An antibody Fv on an Lrp/AsnC-family regulator, one variant at a time

Let's begin with the surface the binder covers. It is mostly polar and heavily charged, with lysines and arginines set among glutamates and aspartates. A loop with a small nonpolar stretch runs through the middle, and exposed backbone there and on a neighbouring strand offers hydrogen bonds. The target is an Lrp/AsnC family transcriptional regulator from the TACK group, and the binder is an antibody Fv. Every structure here is a computed model, and every verdict on binding is a prediction drawn from how that modelled interface scores, not a measurement.

The target chain: MDEVDKKLLELLKHDARLSFVELGSRVGLSEAAVRRRVKRLQETGIIKRFTIDIEVGQAASALTLIAVAPSVPTSDVSAKIKDLPAVHRVYEITGQYDIAALITGTNIAEVNASIDMIRRSEGVATTNTIIILREIT
The starting Fv, heavy chain then light chain: VH: QVQLVQSGAEVKKPGASVKVSCKASGYTFTLYNMHWVRQAPGQGLEWMGWIKPANGETNYAQKFQGRVTMTRDTSISTAYMELSRLRSDDTAVYYCARFFFNYGKDGVEASVYWGQGTLVTVSS VL: DIQMTQSPSSLSASVGDRVTITCRASQSVSKFLNWYQQKPGKAPKLLIYAASKLQSGVPSRFSGSGSGTDFTLTISSLQPEDFATYYCQQFRSYPGTFGQGTKVEIK

Predicted structure:
Amino acid sequence: MDEVDKKLLELLKHDARLSFVELGSRVGLSEAAVRRRVKRLQETGIIKRFTIDIEVGQAASALTLIAVAPSVPTSDVSAKIKDLPAVHRVYEITGQYDIAALITGTNIAEVNASIDMIRRSEGVATTNTIIILREIT
Amino acid sequence: QVQLVQSGAEVKKPGASVKVSCKASGYTFTLYNMHWVRQAPGQGLEWMGWIKPANGETNYAQKFQGRVTMTRDTSISTAYMELSRLRSDDTAVYYCARFFFNYGKDGVEASVYWGQGTLVTVSS
Amino acid sequence: DIQMTQSPSSLSASVGDRVTITCRASQSVSKFLNWYQQKPGKAPKLLIYAASKLQSGVPSRFSGSGSGTDFTLTISSLQPEDFATYYCQQFRSYPGTFGQGTKVEIK
């Protein structure tokens, strides 16, 4: 991945609707050259997908902090937590807790179901769940 | 009782797209991820990806990146898998499956439910 | 991707024989390994999960062992209904890869 690819990724992170022509004008490449580079970035998995970030009323979010039992590898627990239905992001962290899970569901009942599944998971010693009232963007 | 009912068999030409549906019943659709697995004639099983019905997040096998799109409609408890730019080697039975494995403190819980499979034939 | 290699690819055995199928992962999958049975024209059926746990309703002649990279499915006394293809699957990370399968034929 060269400096042109890094610039393309930065531009796309800001506005993924930029056309290949517009991207080319900003990085000094033809449309075809940009298209080939973006295709390669997708094929190699550097660009996972194009999606949107939306604000939907009635959605519910929580941040659950998880302490893992000393005898269980944290990576085993985090791998399974990521599989849970409303879990959006999983972070392995330092400090009092070992894992932070960002949970986003269509309503609080779905969020609560995922929290319950986390508490019942092997290797989870304790949890502390923080309901997110508002995201400031 | 958990059931996964898939759409019927399809015949497609190379270059076309196919969209297979999987209607779930007997459980709360948004509480479990939905997986897609295919099997070419006489071949083994190949995992394609999953979708989290609660938030729409997906994870695709790298082989299918750029060609597969998994979606869902929570109002009718239905998952969809769309595969584009079909080739003859995409001829396979496509399964939806609900995989759940929970290694809980009070015991281990596992459940796996498969749809009946959807044969997609890609031929010229 | 974690590759799963099954051995053997096929075997023939008599009713009553002890059958052993192995599965090797290209990197550790801890205990996150499943075994499935598939009969022609049917969806796969879960036999063993977490390497060694027997699924409800599966006969006790089926057992699994192993952890990390090397896993074994054992059928202690082969029955006529055990004619099928068997697959391992790692479920530690995605893609949740399957072994290529082992076809068990009854003599």

Binder residues carry the prefix H: or L:, and residues without one belong to the target. Numbering simply runs along each chain, so it isn't a standard antibody scheme.

In the starting model, H:Lys52 hydrogen-bonds to the backbone of Lys82, Leu84 and Val87, and H:Asn33 to that of Asp83. H:Glu57 forms a salt bridge with Lys82. H:Lys105 bonds with the backbone around Arg119, Arg120 and Val124. On the light chain, L:Lys31 pairs with Glu122 and L:Arg92 with Asp76, while L:Phe32 lies against Asp76 and Lys80. This is our first parent.

Consider L:K31Y together with L:F32W. Relative to the parent, the predicted affinity is lowered, so the parent stays. L:Lys31 has the salt bridge to Glu122, and L:Phe32 rests on Asp76 and Lys80. The model gives no trustworthy placement for either new side chain. One likely factor is charge: tyrosine cannot replace lysine's positive partner for Glu122.

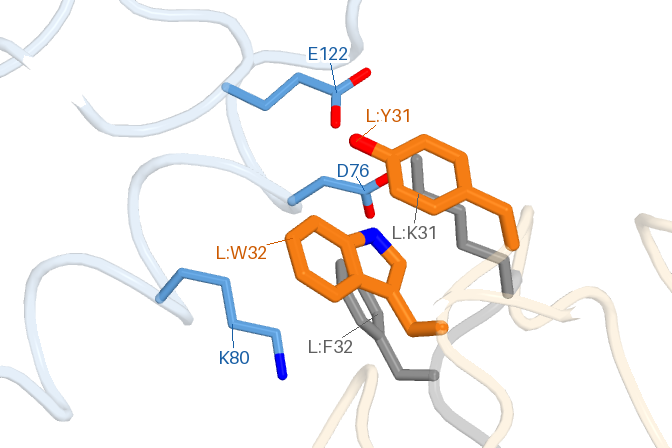
L:K31Y and L:F32W near Asp76, Lys80 and Glu122, with the old side chains in gray, the new ones in orange and the target in blue. Here and below, any dashes link polar atoms that lie close in one sampled model; a bond that most other predictions lack is treated as absent in the text.

Next come H:N33D, H:K52R, H:Y103L and L:Y94N. This set is likely a setback, and the parent is kept. H:Asn33 and H:Lys52 both hold target backbone, H:Tyr103 pairs backbone to backbone with Glu122, and L:Tyr94 bonds to and packs against Asp83. The new contacts can't be read with confidence. H:N33D may hurt by bringing a negative charge up to Asp83, but four mutations share this result.

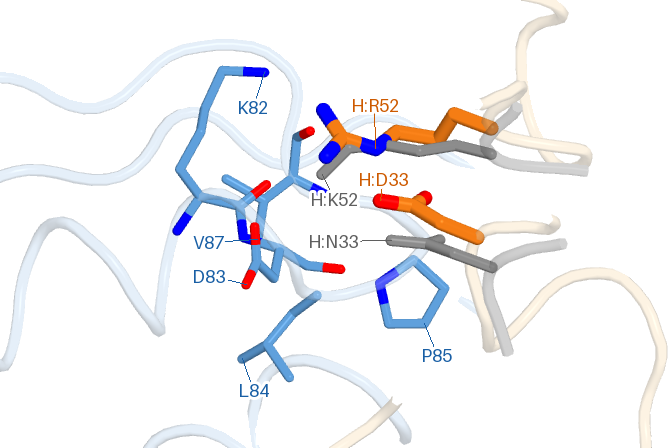
H:N33D and H:K52R, laid onto the earlier design's pose, near Lys82, Asp83, Leu84, Pro85 and Val87.

If this binder is edited by H:L31P, H:K105L, L:S30L and L:R92F, it is predicted to bind less strongly, and we go back to the parent. H:Leu31 packs on Ala113, L:Ser30 hydrogen-bonds to Asp76, and L:Arg92 reaches both Ser75 and Asp76. H:Lys105 has the backbone bonds around Arg119 to Val124. The variant's own contacts stay unresolved. Leucine at H:105 has no polar group to take over the side-chain bonds, which may be part of the loss.

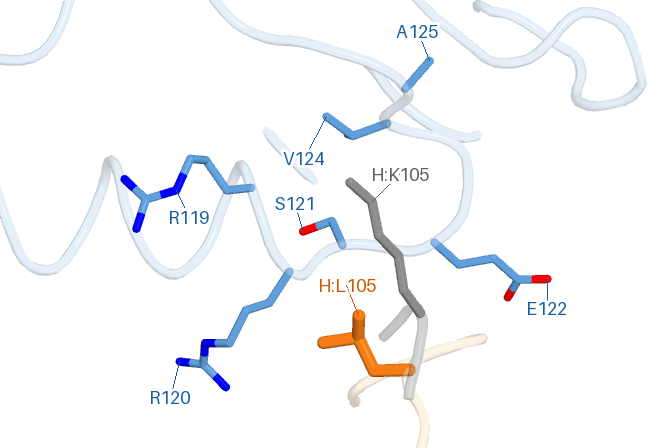
H:K105L, laid onto the earlier design's pose, near Arg119, Arg120, Ser121, Glu122, Val124 and Ala125.

Consider H:N33D again, now with only L:Y94F beside it. Relative to the parent, the modelled affinity is lowered, and nothing is carried forward. H:Asn33 bonds to the backbone of Asp83, and L:Tyr94 touches the same residue through a hydrogen bond and packing. The new placements are uncertain. Once more, an aspartate facing Asp83 is a plausible source of repulsion, though L:Y94F also removes a hydroxyl.

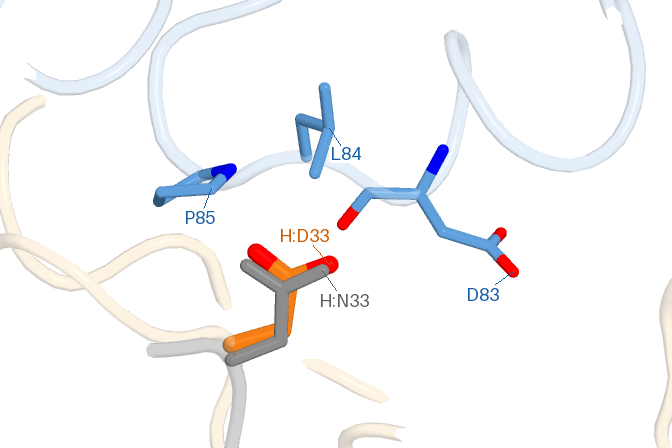
H:N33D, laid onto the earlier design's pose, near Asp83, Leu84 and Pro85.

H:A54L with L:F91H is likely a setback, so the parent remains. H:Ala54 makes a small nonpolar contact with Ala86, and L:Phe91 uses its backbone to bond to Lys80. No reliable picture of the replacements emerges, and the parent's contacts don't tell us which mutation is to blame.

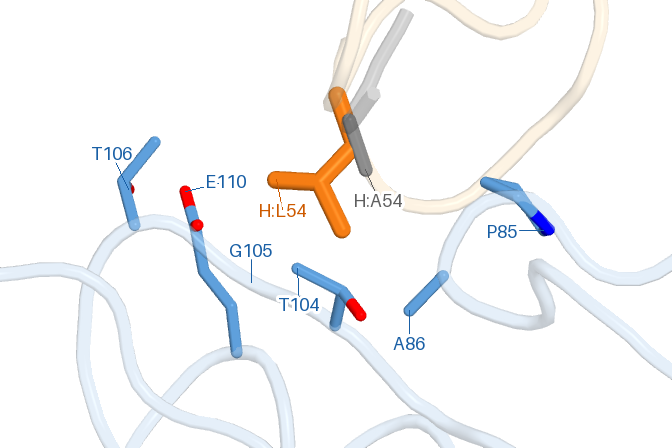
H:A54L near Pro85, Ala86, Thr104, Gly105, Thr106 and Glu110.

Now H:A54L returns, this time with L:R92Y. If the parent is edited this way, it is predicted to bind much more strongly, and this variant becomes the new parent. H:Leu54 now packs on His88 and Thr104. L:Tyr92 gives up the salt bridge to Asp76 but keeps the bond to Ser75 and lies against Asp76 and Ala79. The whole pose shifts: H:Leu31 gains contact with Ala86, while H:Asn33 loses its bond to the backbone of Asp83. Added nonpolar and aromatic surface probably helps, but the two mutations can't be credited separately.

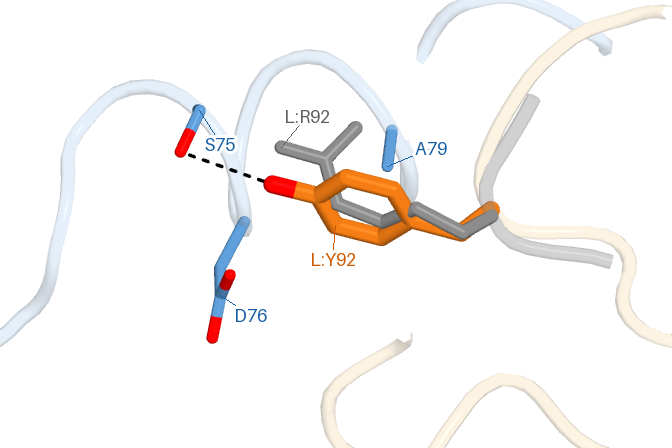
L:R92Y near Ser75, Asp76 and Ala79.

Consider H:T28D, H:E57R, H:Y103G and H:G104K. Relative to the new parent, the predicted affinity is sharply lowered, and the set is dropped. In the shifted pose, H:Glu57 has a salt bridge with Arg89 and packs on Arg49. H:Tyr103 packs on Lys80 and keeps its backbone pairing with Glu122, while H:Thr28 and H:Gly104 make only marginal contact. The altered residues have no dependable pose. H:E57R likely does harm by pointing a positive charge at two arginines.

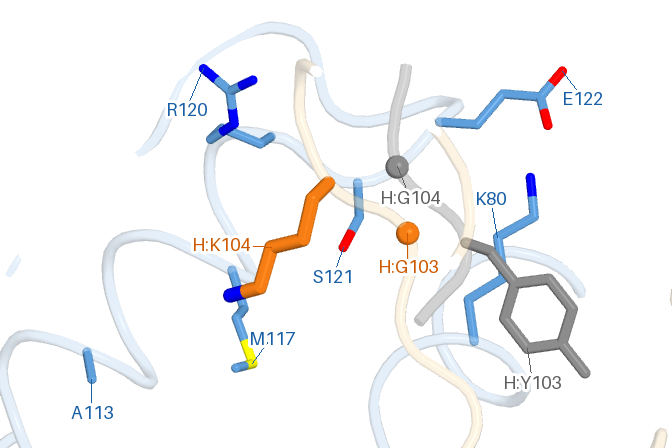
H:Y103G and H:G104K, laid onto the earlier design's pose, near Lys80, Ala113, Met117, Arg120, Ser121 and Glu122.

H:N55I with H:F101Y is likely a setback, and the parent holds. Here the contacts are visible. H:Ile55 loses asparagine's hydrogen bond to His88 but packs on His88 and Thr104. H:Phe101 had only a slight touch on Lys80 and Leu84, and H:Tyr101 has no steady contact. Elsewhere H:Asn33 and H:Lys52 regain backbone bonds, while H:Leu31 lets go of Ala86 and Glu110. With gains and losses so mixed, the contacts don't explain the verdict.

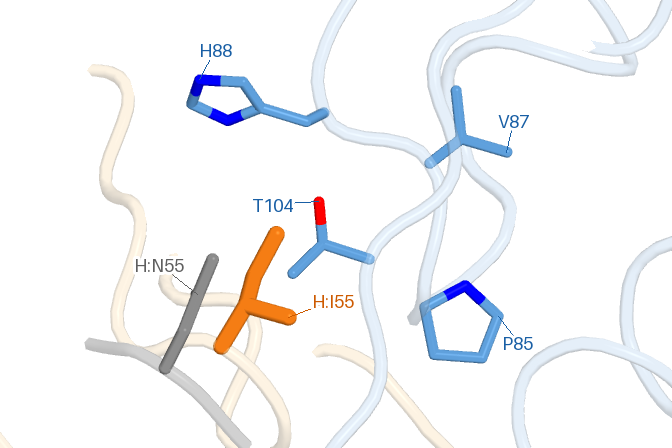
H:N55I, with the old binder laid onto the new pose, near Pro85, Val87, His88 and Thr104.

If the parent is edited by H:L31W, H:D106K, L:S30D and L:Y94D, it is predicted to bind far less strongly, so it stays unedited. H:Leu31 sits on Pro85, Ala86 and Glu110, L:Ser30 bonds to Asp76, and L:Tyr94 bonds to Asp83 and packs on Lys82. H:Asp106 touches nothing steadily. The new arrangement is unclear, but two of these mutations place aspartates next to target aspartates, and that repulsion may contribute.

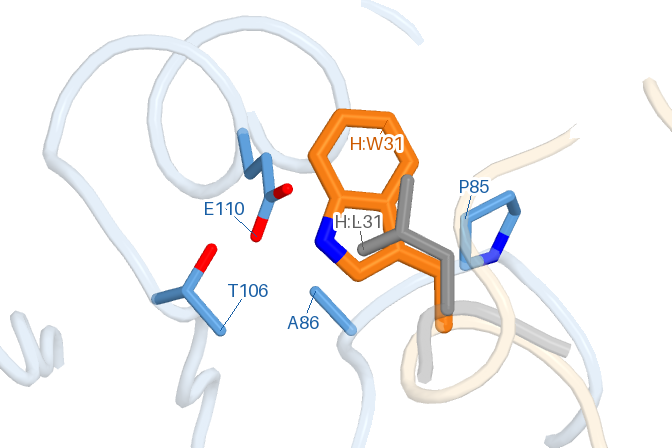
H:L31W, laid onto the earlier design's pose, near Pro85, Ala86, Thr106 and Glu110.

Consider H:K52E with L:Y94F. Relative to the parent, the modelled affinity is much lower, and neither mutation is kept. H:Lys52 bonds to the backbone of Val87, and L:Tyr94 works beside Lys82 and Asp83. The model can't place the substitutes securely. Glutamate is shorter than lysine and opposite in charge, so it may not be able to take over that backbone bond.

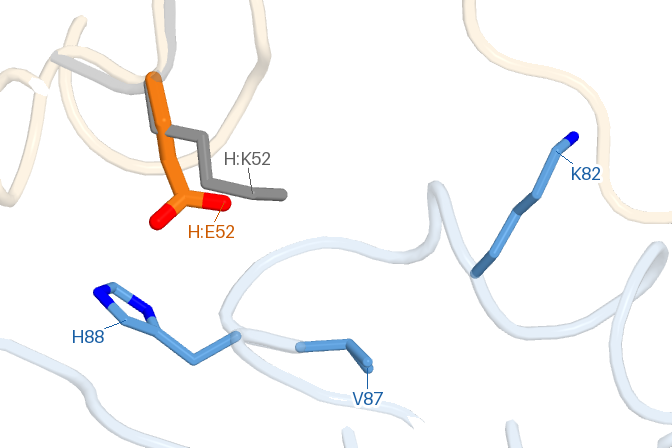
H:K52E, laid onto the earlier design's pose, near Lys82, Val87 and His88.

H:Y103R, H:G104S, H:D106S and L:Y92R together are likely a severe setback, and the parent survives. H:Tyr103 packs on Lys80, and L:Tyr92 bonds to Ser75 while covering Asp76 and Ala79. H:Gly104 and H:Asp106 contribute little. What the new side chains touch is not settled. An arginine at H:103 would bring like charge to Lys80, one possible reason among four changes.

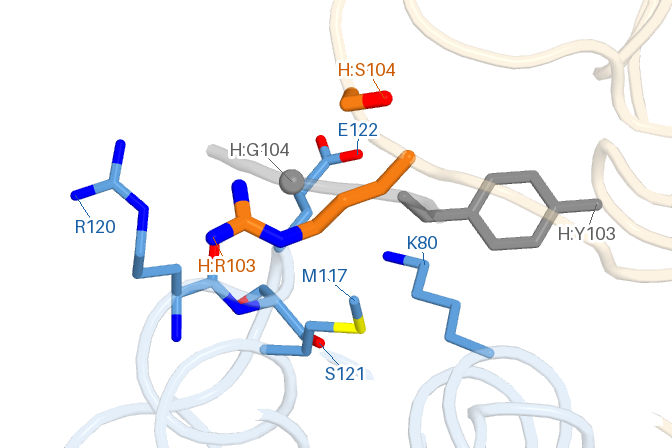
H:Y103R and H:G104S, laid onto the earlier design's pose, near Lys80, Met117, Arg120, Ser121 and Glu122.

If this binder is edited by H:T30Y and L:Y94N, it is predicted to bind much less strongly, and we keep the parent. H:Thr30 only grazes Thr106, whereas L:Tyr94 packs on Lys82 and bonds to Asp83. The new pose is not trustworthy. Tyrosine is far bulkier than threonine and may crowd that spot, but the pair leaves the cause open.

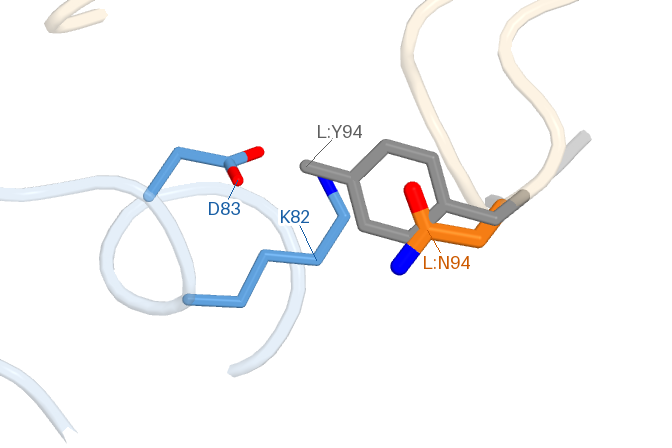
L:Y94N, laid onto the earlier design's pose, near Lys82 and Asp83.

Consider H:L31S, H:E57K, H:K105R and L:F91H. Relative to the parent, the predicted affinity is strongly lowered, and the set is discarded. H:Leu31 covers Pro85, Ala86 and Glu110, H:Lys105 holds the Arg119 to Val124 backbone, and L:Phe91 has a backbone bond to Lys82 and packs on Asp83. H:Glu57 still pairs with Arg89. The replacements can't be placed confidently, but lysine at H:57 would again turn attraction to Arg89 into likely repulsion.

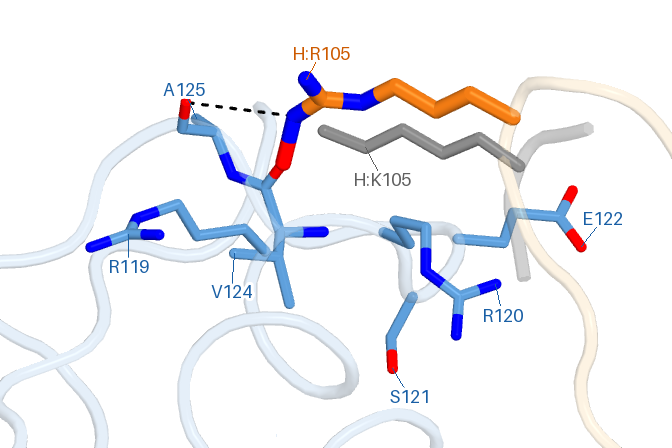
H:K105R near Arg119, Arg120, Ser121, Glu122, Val124 and Ala125.

L:F91H with L:Y94R is likely a large setback, so the parent is unchanged. Both old side chains lie against the Lys82 and Asp83 pair, and the new contacts are not resolved. Arginine at L:94 may suffer from like charge at Lys82, although Asp83 close by makes that a tentative reading.

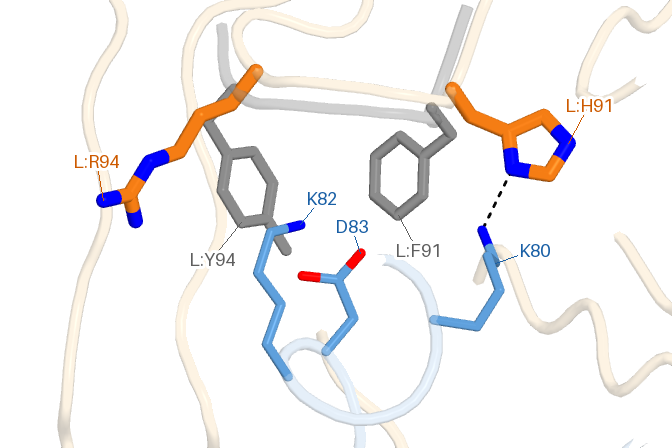
L:F91H and L:Y94R near Lys80, Lys82 and Asp83.

Now take H:L31S, H:N55I, H:K105R and L:F91H. Edited this way, the parent is predicted to bind more strongly, and the variant takes its place. H:Ser31 barely reaches Pro85, so contact is lost there. H:Arg105 keeps lysine's backbone bonds, and L:His91 keeps its backbone bond to Lys82. H:Ile55 trades a bond to His88 for packing on Ala86, His88 and Thr104, and H:Lys52 regains the backbone of Lys82 and Leu84. The broader nonpolar contact at H:55 may help, but the gain belongs to the set.

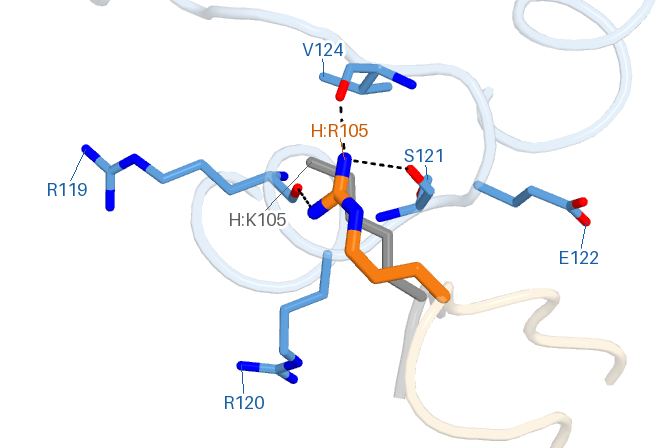
H:K105R near Arg119, Arg120, Ser121, Glu122 and Val124.

Consider L:Y94N with L:G96V. Relative to this newest parent, the predicted affinity is raised, and both mutations are carried forward. L:Asn94 gives up tyrosine's bond to Asp83 and only brushes Lys82. L:96 has no steady contact before or after, and H:Phe100 stops packing on Met117. The visible contacts shrink, so they don't explain the gain.

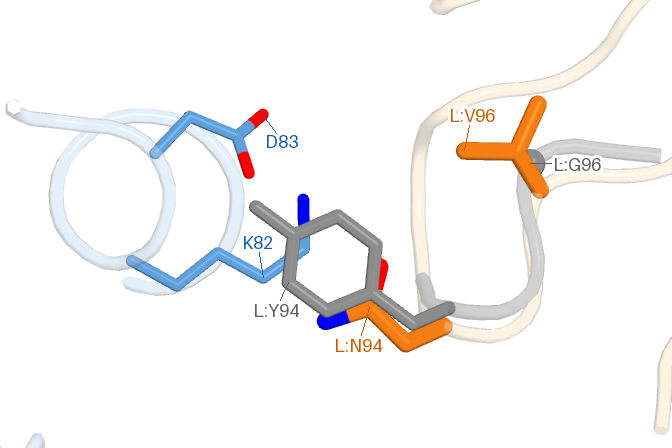
L:Y94N and L:G96V near Lys82 and Asp83.

That is the last variant, and it is also the best overall, predicted to be far better than the start, with moderate confidence in its modelled interface.

The final Fv, heavy chain then light chain: VH: QVQLVQSGAEVKKPGASVKVSCKASGYTFTSYNMHWVRQAPGQGLEWMGWIKPLIGETNYAQKFQGRVTMTRDTSISTAYMELSRLRSDDTAVYYCARFFFNYGRDGVEASVYWGQGTLVTVSS VL: DIQMTQSPSSLSASVGDRVTITCRASQSVSKFLNWYQQKPGKAPKLLIYAASKLQSGVPSRFSGSGSGTDFTLTISSLQPEDFATYYCQQHYSNPVTFGQGTKVEIK

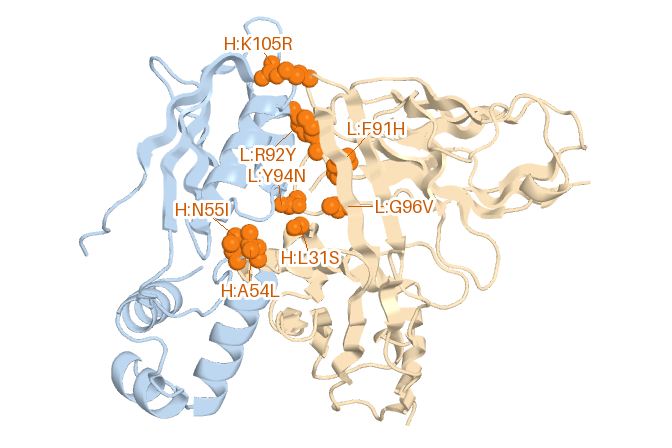
The whole final complex, with the target in pale blue, the binder in pale orange and the side chains that differ from the start as orange spheres.

So what does this target want from a binder? The predictions favor polar side chains that hold its backbone: asparagine at H:33, lysine at H:52, and lysine or arginine at H:105. They favor an acid at H:57 facing Arg89, since both sets that put a positive charge there fare far worse. Over the Pro85 to His88 stretch, the final design has leucine at H:54 and isoleucine at H:55, though each also appears in a losing set. On the light chain, tyrosine at L:92 suits Ser75, Asp76 and Ala79, with L:Phe32 and L:Ser30 close by. Avoid new aspartates near Asp76 and Asp83, and be wary of new positive charge near Lys80, Lys82 and Arg89. L:94 remains a puzzle: asparagine loses twice there and then wins in another background, so context matters, and none of these lessons comes from a mutation tested alone.